How can a small antibody domain cover a surface that mixes greasy side chains, positive charges and exposed backbone? That is the problem posed by this site on 3-hydroxyacyl-[acyl-carrier-protein] dehydratase from Sphingobacterium, where helices, strands and loops meet. Nonpolar groups need a close fit, while polar groups need partners to replace the water they give up.

The target sequence, which may be one domain of the protein: MVLADFYTIHNSQVREDGKYLMEIGIHPDHPIFNGHFPGRPVTPGVCMLQIIKNITEDLLRTKLRMRSAKNIRFYAIIDPSVHSMLTLELAVQETETIQIKANCSFDDTLALKMELNFCRTYPVV

The starting binder, a nanobody: QVQLQESGGGLVQAGGSLRLSCAVSGITVEDAFMYWYRQAPGKQRELVAIIIPDDVTLYADSAKGRFTISRDNTKNTVYLQMDNLKPEDTAVYYCNALSDSGNYWGQGTQVTVSS

Predicted complex (target, then binder):
């Protein structure tokens, strides 16, 4: 699952505290939103796992395998038809593995927090 | 066309076990976010478990320690092993696939846990 057509990165920067800030536009017309699931929240929560993986691979210029996703907290529904612009804040810590602490927000509302752990695989050849 | 077919539901006594299966065609389960949801009568459909392409699993609090999601990529099939079943686990269980091509649902399989 690549999700290349699901989102656009409009801006990225590194803060003075070393955290990465990304402005991400979600494409509300993506086929993922065409489901017939009554009562499913309109939230890209699990899509955010893939987006963060993709961004981290780009930041570190390497392929990654996700090892765990922990402490996932949903604070608000992300509805891309109402709020299509998200702010993603990533704290990256590299040891033997790569630990990511991620916050996702819109209009200063925190929507999602999670902690991801990755390991490196092989470089793209 | 994508199809998801659940099976393995039935009637079981409290404390018992069931294994649900979701046979998938039209997409590759290895490349998709695969979910189990459940819906009890009169309640909203709720998440039970997720398995992602990297084989990381996530569980709702109600399922942790009792349920195990898994997949067999050679059979293109996802499973939900349910142990220590309780009457509150009674619901229709749905398989769901989220892929680059779309969001797909099975028809559901009934699980009934008697006391």
């Amino acid at each position: 699952m690549v999700l290349a057509d699901f989102y656009t990165i409009h801006n990225s920067q590194v803060r003075e505290d070393g955290k990465y800030l990304m402005e991400i536009g979600i494409h509300p017309d993506h086929p993922i939103f065409n489901g017939h699931f009554p009562g499913r929240p309109v939230t890209p929560g699990v899509c955010m796992l893939q987006i963060i993986k993709n961004i981290t691979e780009d930041l570190l210029r390497t392929k990654l395998r996700m090892r765990s996703a922990k402490n996932i907290r949903f604070y608000a529904i992300i509805d891309p038809s109402v709020h299509s612009m998200l702010t993603l804040e990533l704290a990256v810590q590299e040891t033997e593995t790569i630990q990511i602490k991620a916050n996702c927000s819109f209009d200063d509302t925190l929507a999602l927090k999670m902690e991801l752990n990755f390991c490196r695989t092989y470089p793209v050849v | 066309q994508v199809q998801l077919q659940e099976s393995g539901g039935g009637l079981v006594q409290a404390g018992g076990s069931l294994r649900l299966s979701c046979a998938v065609s039209g997409i590759t389960v290895e490349d998709a976010f695969m979910y189990w949801y459940r819906q009890a009568p009169g309640k909203q459909r709720e998440l039970v478990a997720i398995i992602i392409p990297d084989d990381v699993t996530l569980y709702a609090d109600s399922a942790k320690g009792r349920f195990t999601i898994s997949r067999d990529n050679t059979k293109n099939t996802v499973y939900l092993q349910m142990d220590n079943l309780k009457p509150e686990d009674t619901a229709v269980y749905y398989c769901n696939a989220l892929s680059d091509s779309g969001n797909y649902w099975g028809q559901g399989t009934q699980v009934t846990v008697s006391s």

All structures and changes in binding described here come from computation, and none has been observed in an experiment. Numbering runs sequentially along each chain and follows no antibody scheme. Every substitution is in the binder, whose variable loops are CDR1, CDR2 and CDR3. Each variant is made from the best design so far and compared with it, and its substitutions are carried forward only where stated.

## Variant 1: L98M

In CDR3, binder Leu98 rests against target Ile32. What does the more flexible methionine do here?

Prediction: The modelled interface is about as good as before, and the starting design stays. Met98 keeps the contact and also reaches target Cys47, so an added contact need not bring a gain.

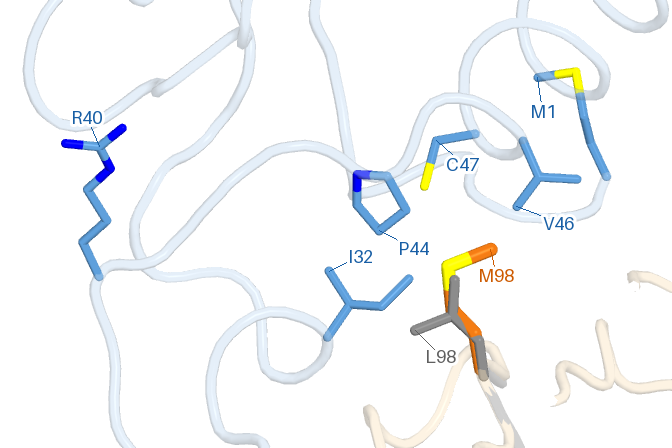
L98M, with the old side chain gray, the new one orange and target residues, including Ile32 and Cys47, blue. Only one of the repeated predictions is pictured each time, with dashes for its possible hydrogen bonds; the text counts only contacts that most of the models share.

## Variant 2: V56L, L98M, N103S

Binder Val56 in CDR2 lies on the target strand at Met66, Arg67 and Ser68. In CDR3, Leu98 touches target Ile32, and Asn103 touches target Ile32 and Gly35. How do leucine, methionine and serine, respectively, fare together?

Prediction: The combination is computed to be favorable and becomes the best design so far. Leu56 touches target Met66 and Ser68, Met98 spans target Ile32, His36 and Pro44, and Ser103 keeps its predecessor's partners. Binder Trp105, in the framework, gains a hydrogen bond to the backbone of target Gly35. The smaller serine may let this region settle closer, but this variant cannot apportion the credit.

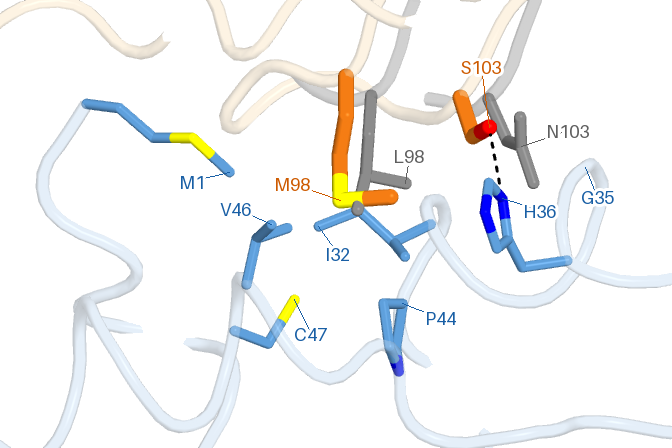
L98M and N103S with target Ile32, Gly35, His36 and Pro44.

## Variant 3: L56Y

Binder Leu56 contacts target Met66 and Ser68. How does this strand receive a tyrosine?

Prediction: The calculation shows no clear preference, and leucine stays. Tyr56 adds contact with target Arg67 and a hydrogen bond to the backbone of target Ala69. Losses elsewhere, including binder Leu58's contact with that alanine, may offset these additions.

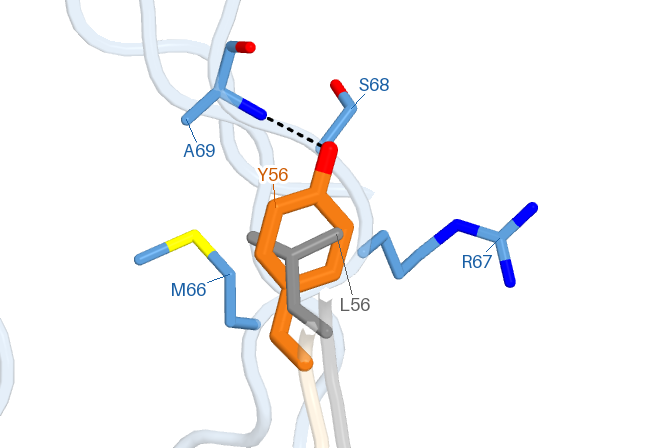
L56Y beside target Met66, Arg67, Ser68 and Ala69.

## Variant 4: D55V

Binder Asp55 in CDR2 forms a salt bridge with target Arg65 in the starting design, but now only grazes it. What follows from making it valine?

Prediction: Predicted affinity falls sharply, and the binder can no longer be placed reliably. So light a contact does not explain the result. Aspartate may supply longer-range attraction to this basic patch, or support a loop shape that branched valine resists.

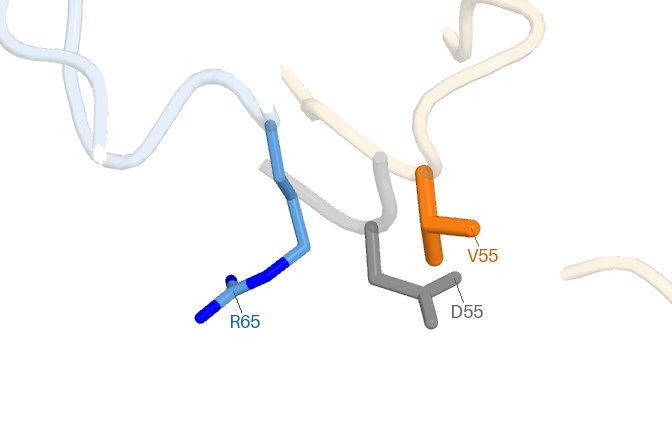
D55V beside target Arg65.

## Variant 5: L58T

Binder Leu58 in CDR2 leans on target Ala69. What happens with the smaller, more polar threonine?

Prediction: The modelled interface deteriorates greatly. Thr58 has no lasting contact with the target, suggesting that leucine's nonpolar reach matters. The lost contact is probably not the whole reason, since L56Y also loses it at no net cost.

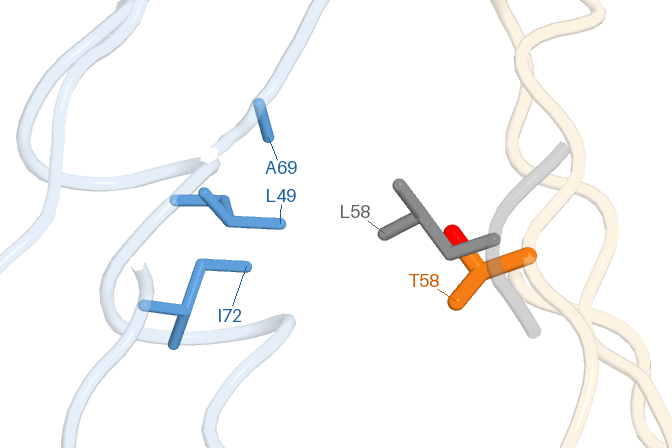
L58T with target Leu49, Ala69 and Ile72.

## Variant 6: E30D, L56F, M98I

Binder Glu30 in CDR1 has no stable target partner, Leu56 touches target Met66 and Ser68, and Met98 touches target Ile32, His36 and Pro44. What comes of a shorter acid, an aromatic ring and a branched side chain in their places?

Prediction: Predicted affinity is essentially unchanged, and none is kept. Asp30 still has no steady partner, Phe56 covers the target strand from Met66 to Ala69, and Ile98 retains target Ile32 and Pro44 but loses His36. Positions 56 and 98 seem to accept several hydrophobic shapes, although gains and losses could be cancelling.

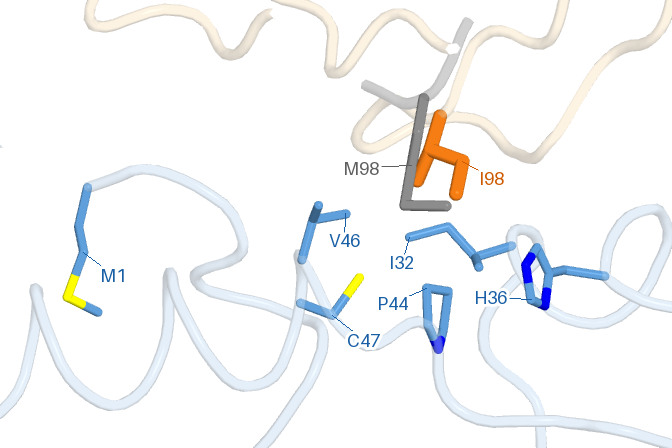
M98I among target Ile32, His36, Pro44 and Val46.

## Variant 7: D100T

In CDR3, binder Asp100 touches target Met1 and hydrogen-bonds to the backbone of target Val2 and Leu3. How does neutral threonine compare?

Prediction: It is disfavored by the calculation. Thr100 rests against target Leu3 without those hydrogen bonds. A carboxylate is a good acceptor for backbone NH groups, which probably makes aspartate the better match for the target's N-terminal segment.

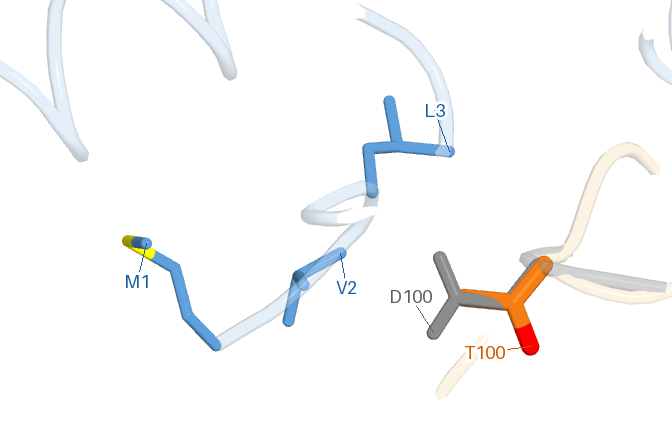
D100T beside target Met1, Val2 and Leu3.

## Variant 8: S99L

Binder Ser99 in CDR3 only brushes target Met1 and Ile32. What is the effect of a larger, nonpolar leucine?

Prediction: The substitution is computed to be roughly neutral, so serine remains. Leu99 makes only glancing contact with target Ile32, and apparently buries too little of its added surface to help.

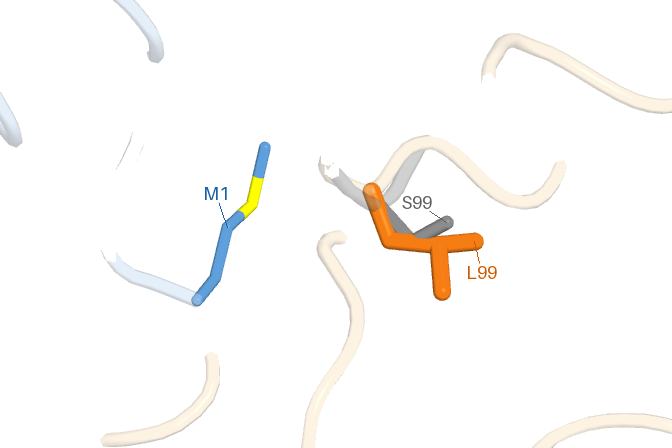
S99L near target Met1.

## Variant 9: D100R

Binder Asp100 meets target Met1 and the backbone of target Val2 and Leu3. What if arginine lengthens the side chain and reverses its charge?

Prediction: The change is computed to be strongly unfavorable. Arg100 forms a salt bridge with target Asp5, but the backbone hydrogen bonds disappear, as they do with threonine. The new ion pair seems a poor exchange for a short acceptor fitted against the main chain.

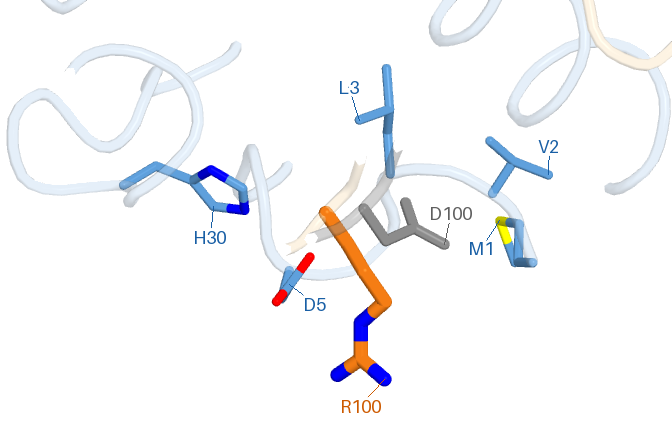
D100R with target Met1, Val2, Leu3 and Asp5.

## Variant 10: N96G, D100Y, S101N

In CDR3, binder Asn96 and Ser101 lightly touch target His36 and Pro31, respectively, while Asp100 bonds to the target's N-terminal backbone. How does the loop respond to glycine at 96, tyrosine at 100 and asparagine at 101?

Prediction: The modelled interface deteriorates severely, leaving no trustworthy arrangement of the two proteins. Removing Asp100 is a plausible cause, given the other substitutions there, but glycine could also loosen the loop, and the effects cannot be separated.

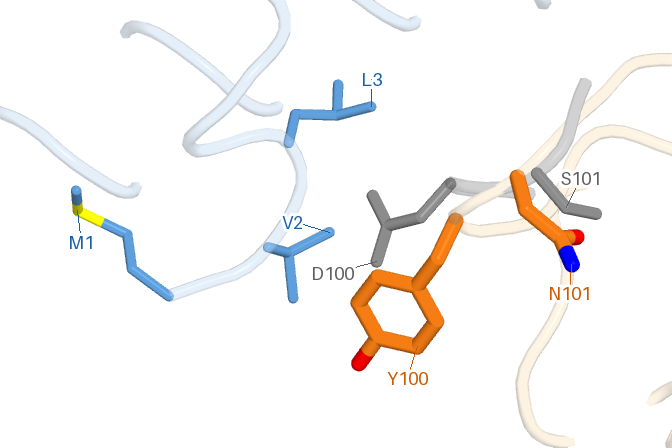
D100Y and S101N near target Met1, Val2 and Leu3.

## Variant 11: D54E, M98I, G102R

Binder Asp54 in CDR2 forms a salt bridge with target Lys53 and lies against target Arg65 and Met66, with hydrogen bonds involving the backbone. Binder Met98 contacts target Ile32, His36 and Pro44, and Gly102 in CDR3 skims target Pro31 and Ile32. What do glutamate, isoleucine and arginine do in their places?

Prediction: The set is heavily disfavored by the calculation, and its contacts are too uncertain to describe. Glutamate may be too long for aspartate's network, or arginine may crowd CDR3. M98I is a weaker suspect, being tolerated in variant 6.

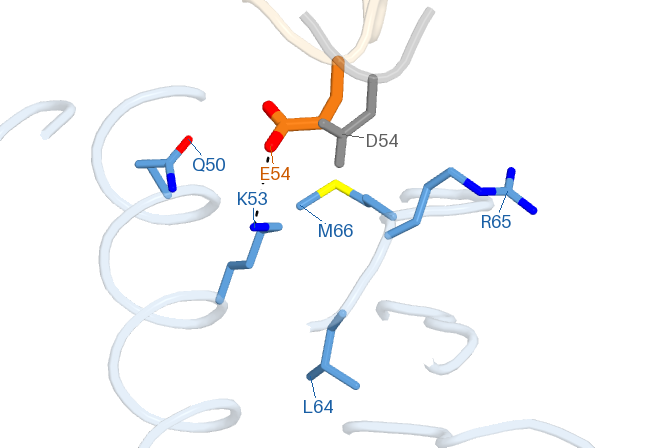
D54E with target Lys53, Arg65 and Met66.

## Variant 12: S99D

Binder Ser99 sits at the fringe of target Met1 and Ile32. What does a negative charge do here?

Prediction: Predicted affinity rises, and S99D joins the best design so far. Asp99 itself hardly meets target Ile32. Its binder neighbor Asp100 gains packing against target Leu3 but loses the hydrogen bond to target Val2, and both Asp100 and binder Phe33 lose contact with target Met1. These shifts do not explain the gain. Since leucine makes no clear difference here, charge or loop conformation seems a likelier cause than bulk.

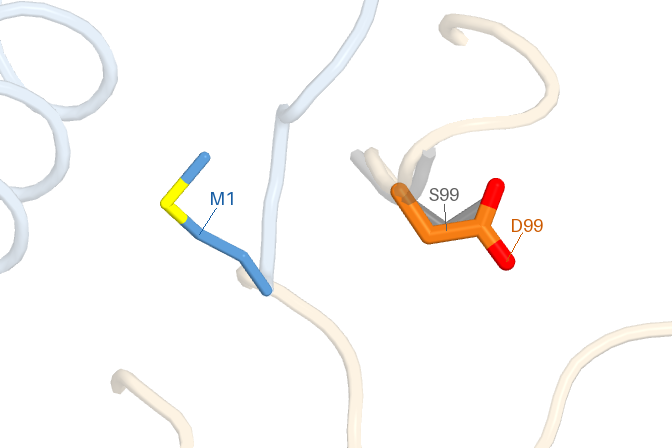
S99D near target Met1.

## Variant 13: D54A

Binder Asp54 still engages target Lys53, Arg65 and Met66. What happens when alanine trims it to a methyl group?

Prediction: There is a steep fall in predicted affinity, with no dependable placement of the binder. This single substitution shows that the position matters in the model, probably because its carboxylate serves both the target's lysine and the nearby backbone.

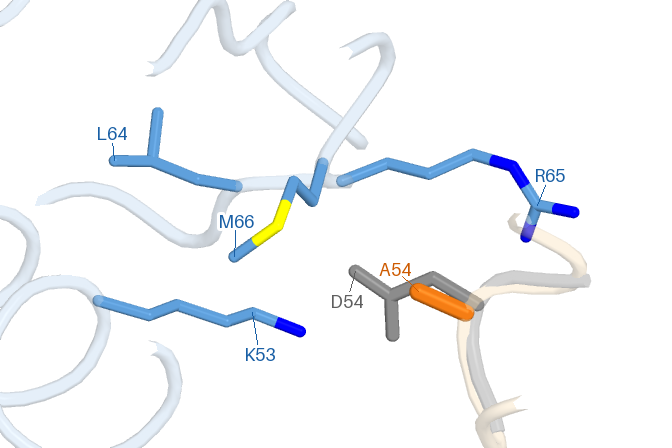
D54A laid onto the earlier design's pose, with target Lys53, Arg65 and Met66.

## Variant 14: Y35F, I52K, L56Y

Binder Tyr35 in CDR1 contacts target Val46. In CDR2, Ile52 just reaches target Met66, and Leu56 lies on target Met66 and Ser68. What results from phenylalanine at 35, lysine at 52 and tyrosine at 56?

Prediction: Together they are computed to be highly unfavorable, and no convincing complex emerges. L56Y alone is neutral in an earlier background. Lysine is a reasonable suspect, bringing positive charge near a methionine flanked by arginines, but its effect is not isolated.

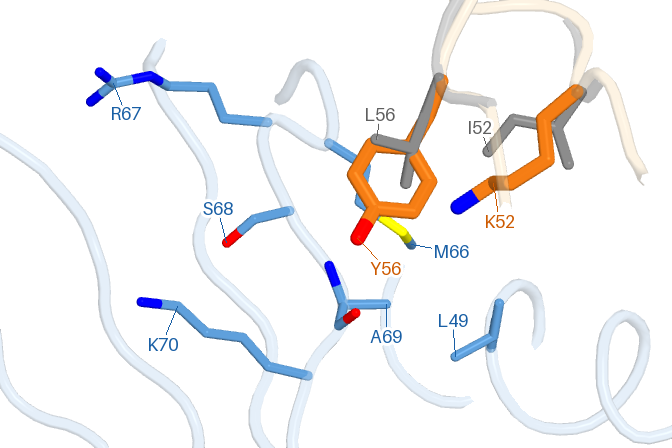
L56Y and I52K laid onto the earlier design's pose, with target Met66, Arg67, Ser68 and Ala69.

## Variant 15: F33Y

Binder Phe33 in CDR1 sits against Val46 and Gln50 on a target helix. What does adding a hydroxyl to its ring do?

Prediction: The modelled interface deteriorates. Tyr33 touches target Met1 and Val46 and hydrogen-bonds to target Gln50, while binder Asp54 loses its packing against target Met66. The new bond may not repay the cost of stripping water from the hydroxyl and making room for it.

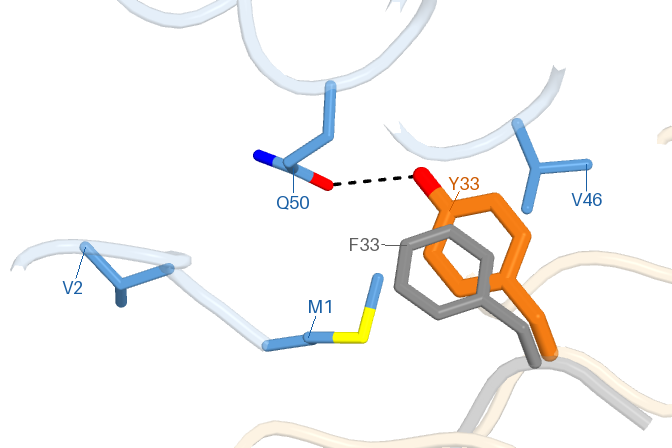
F33Y with target Met1, Val46 and Gln50.

## Variant 16: D54G

Binder Asp54 pairs with target Lys53 and bonds to the target strand at Arg65 and Met66. How does glycine, with its freer backbone, perform?

Prediction: Glycine is strongly disfavored by the calculation, and the binder's position becomes uncertain. Alanine and glycine differ in flexibility yet fare alike, which points to the missing carboxylate as the shared cause.

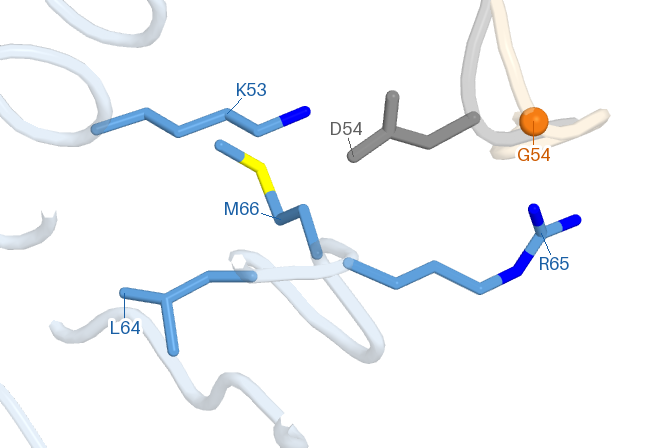
D54G laid onto the earlier design's pose, beside target Lys53, Arg65 and Met66.

## Variant 17: S103N

Binder Ser103 lies against target Ile32 and Gly35. What happens when the starting asparagine returns?

Prediction: Predicted affinity falls by a wide margin. Asn103 touches target Ile32 and hydrogen-bonds to its backbone, but leaves target Gly35. Binder Met98 trades target His36 for Cys47, and binder Asp54 loses its backbone hydrogen bond to target Arg65. The larger residue may shift how the whole binder sits. This supports serine in the present background, without proving its share in variant 2.

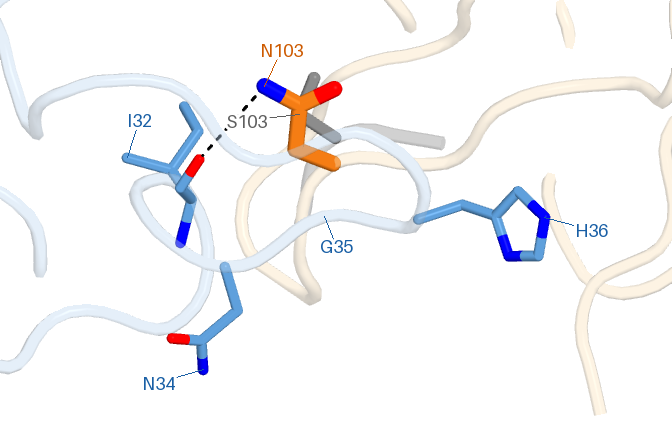
S103N with target Ile32, Asn34, Gly35 and His36.

## Variant 18: Y35I

Binder Tyr35 rests on target Val46. How does a compact aliphatic isoleucine compare with the aromatic ring?

Prediction: The modelled interface improves, making this the best design so far. Ile35 keeps the same partner. Binder Phe33 and Asp100 regain target Met1, and Asp100 recovers its hydrogen bond to the backbone of target Val2 while giving up packing against target Leu3. The smaller side chain may suit the valine while letting other binder residues settle against the target's N-terminus.

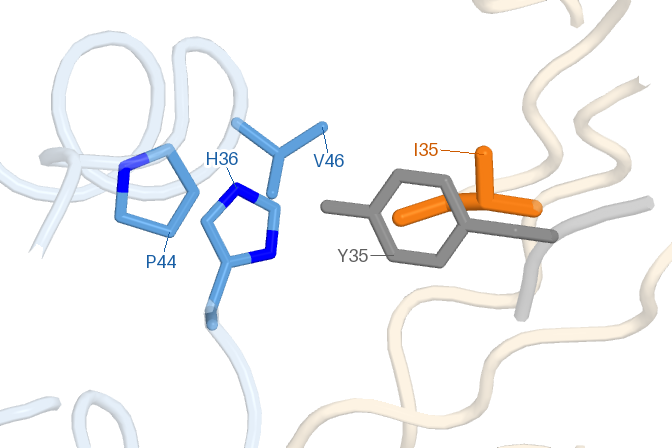
Y35I with target His36, Pro44 and Val46.

## Variant 19: F33V

Binder Phe33 now touches target Met1, Val46 and Gln50. How does a compact aliphatic valine compare with this ring?

Prediction: The substitution is computed to be very unfavorable, and no bound geometry can be assigned with confidence. Valine is probably too short to span the target's helix and N-terminus. Taken with F33Y, this suggests a need for a large ring without a polar tip.

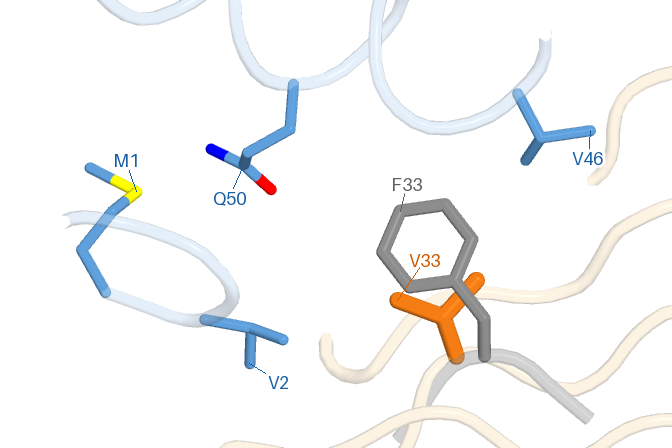
F33V laid onto the earlier design's pose, with target Met1, Val46 and Gln50.

## The resulting design

The best design overall is variant 18, which carries Y35I, V56L, L98M, S99D and N103S. The calculation favors it greatly over the start, and its interface is predicted with confidence.

Its sequence: QVQLQESGGGLVQAGGSLRLSCAVSGITVEDAFMIWYRQAPGKQRELVAIIIPDDLTLYADSAKGRFTISRDNTKNTVYLQMDNLKPEDTAVYYCNAMDDSGSYWGQGTQVTVSS

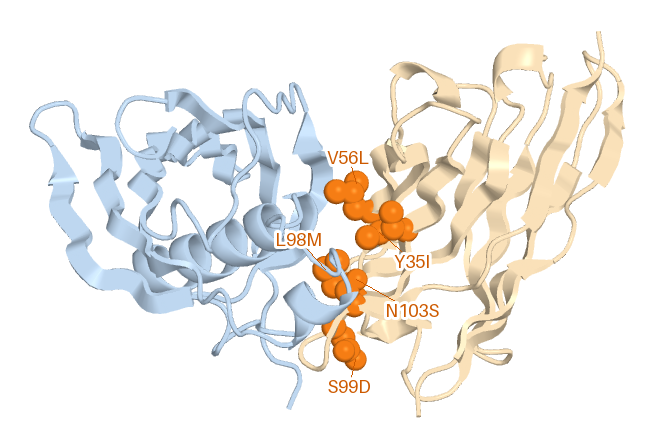
The whole final complex, with the target pale blue, the binder pale orange and side chains that differ from the start as orange spheres.

## What this target wants

The predictions favor short acidic side chains as polar anchors: binder Asp54 against target Lys53 and the neighboring strand, and binder Asp100 against the backbone of target Val2 and Leu3. They also favor aspartate at binder positions 55 and 99, although direct contacts do not explain why.

Around these anchors, the preference is for well-fitted nonpolar groups. Binder Phe33, Ile35, Ile50 and Met98 gather around target Val46, with Met98 also reaching target Ile32, His36 and Pro44. Binder Ile52, Leu56 and Leu58 cover the target strand from Met66 to Ala69. Binder positions 56 and 98 appear to tolerate several hydrophobic shapes, whereas 33 favors phenylalanine and 58 favors leucine over threonine. A small serine is preferred at binder position 103, near where binder Trp105 meets target Gly35 and Phe37.

The predictions argue against removing the anchoring carboxylates, shrinking or hydroxylating the ring at binder position 33, and restoring asparagine at 103. Every variant that adds a positive charge is also disfavored, though only D100R tests one alone. A new hydrogen bond or salt bridge is not enough to raise predicted affinity, and has to be weighed against the contacts it displaces.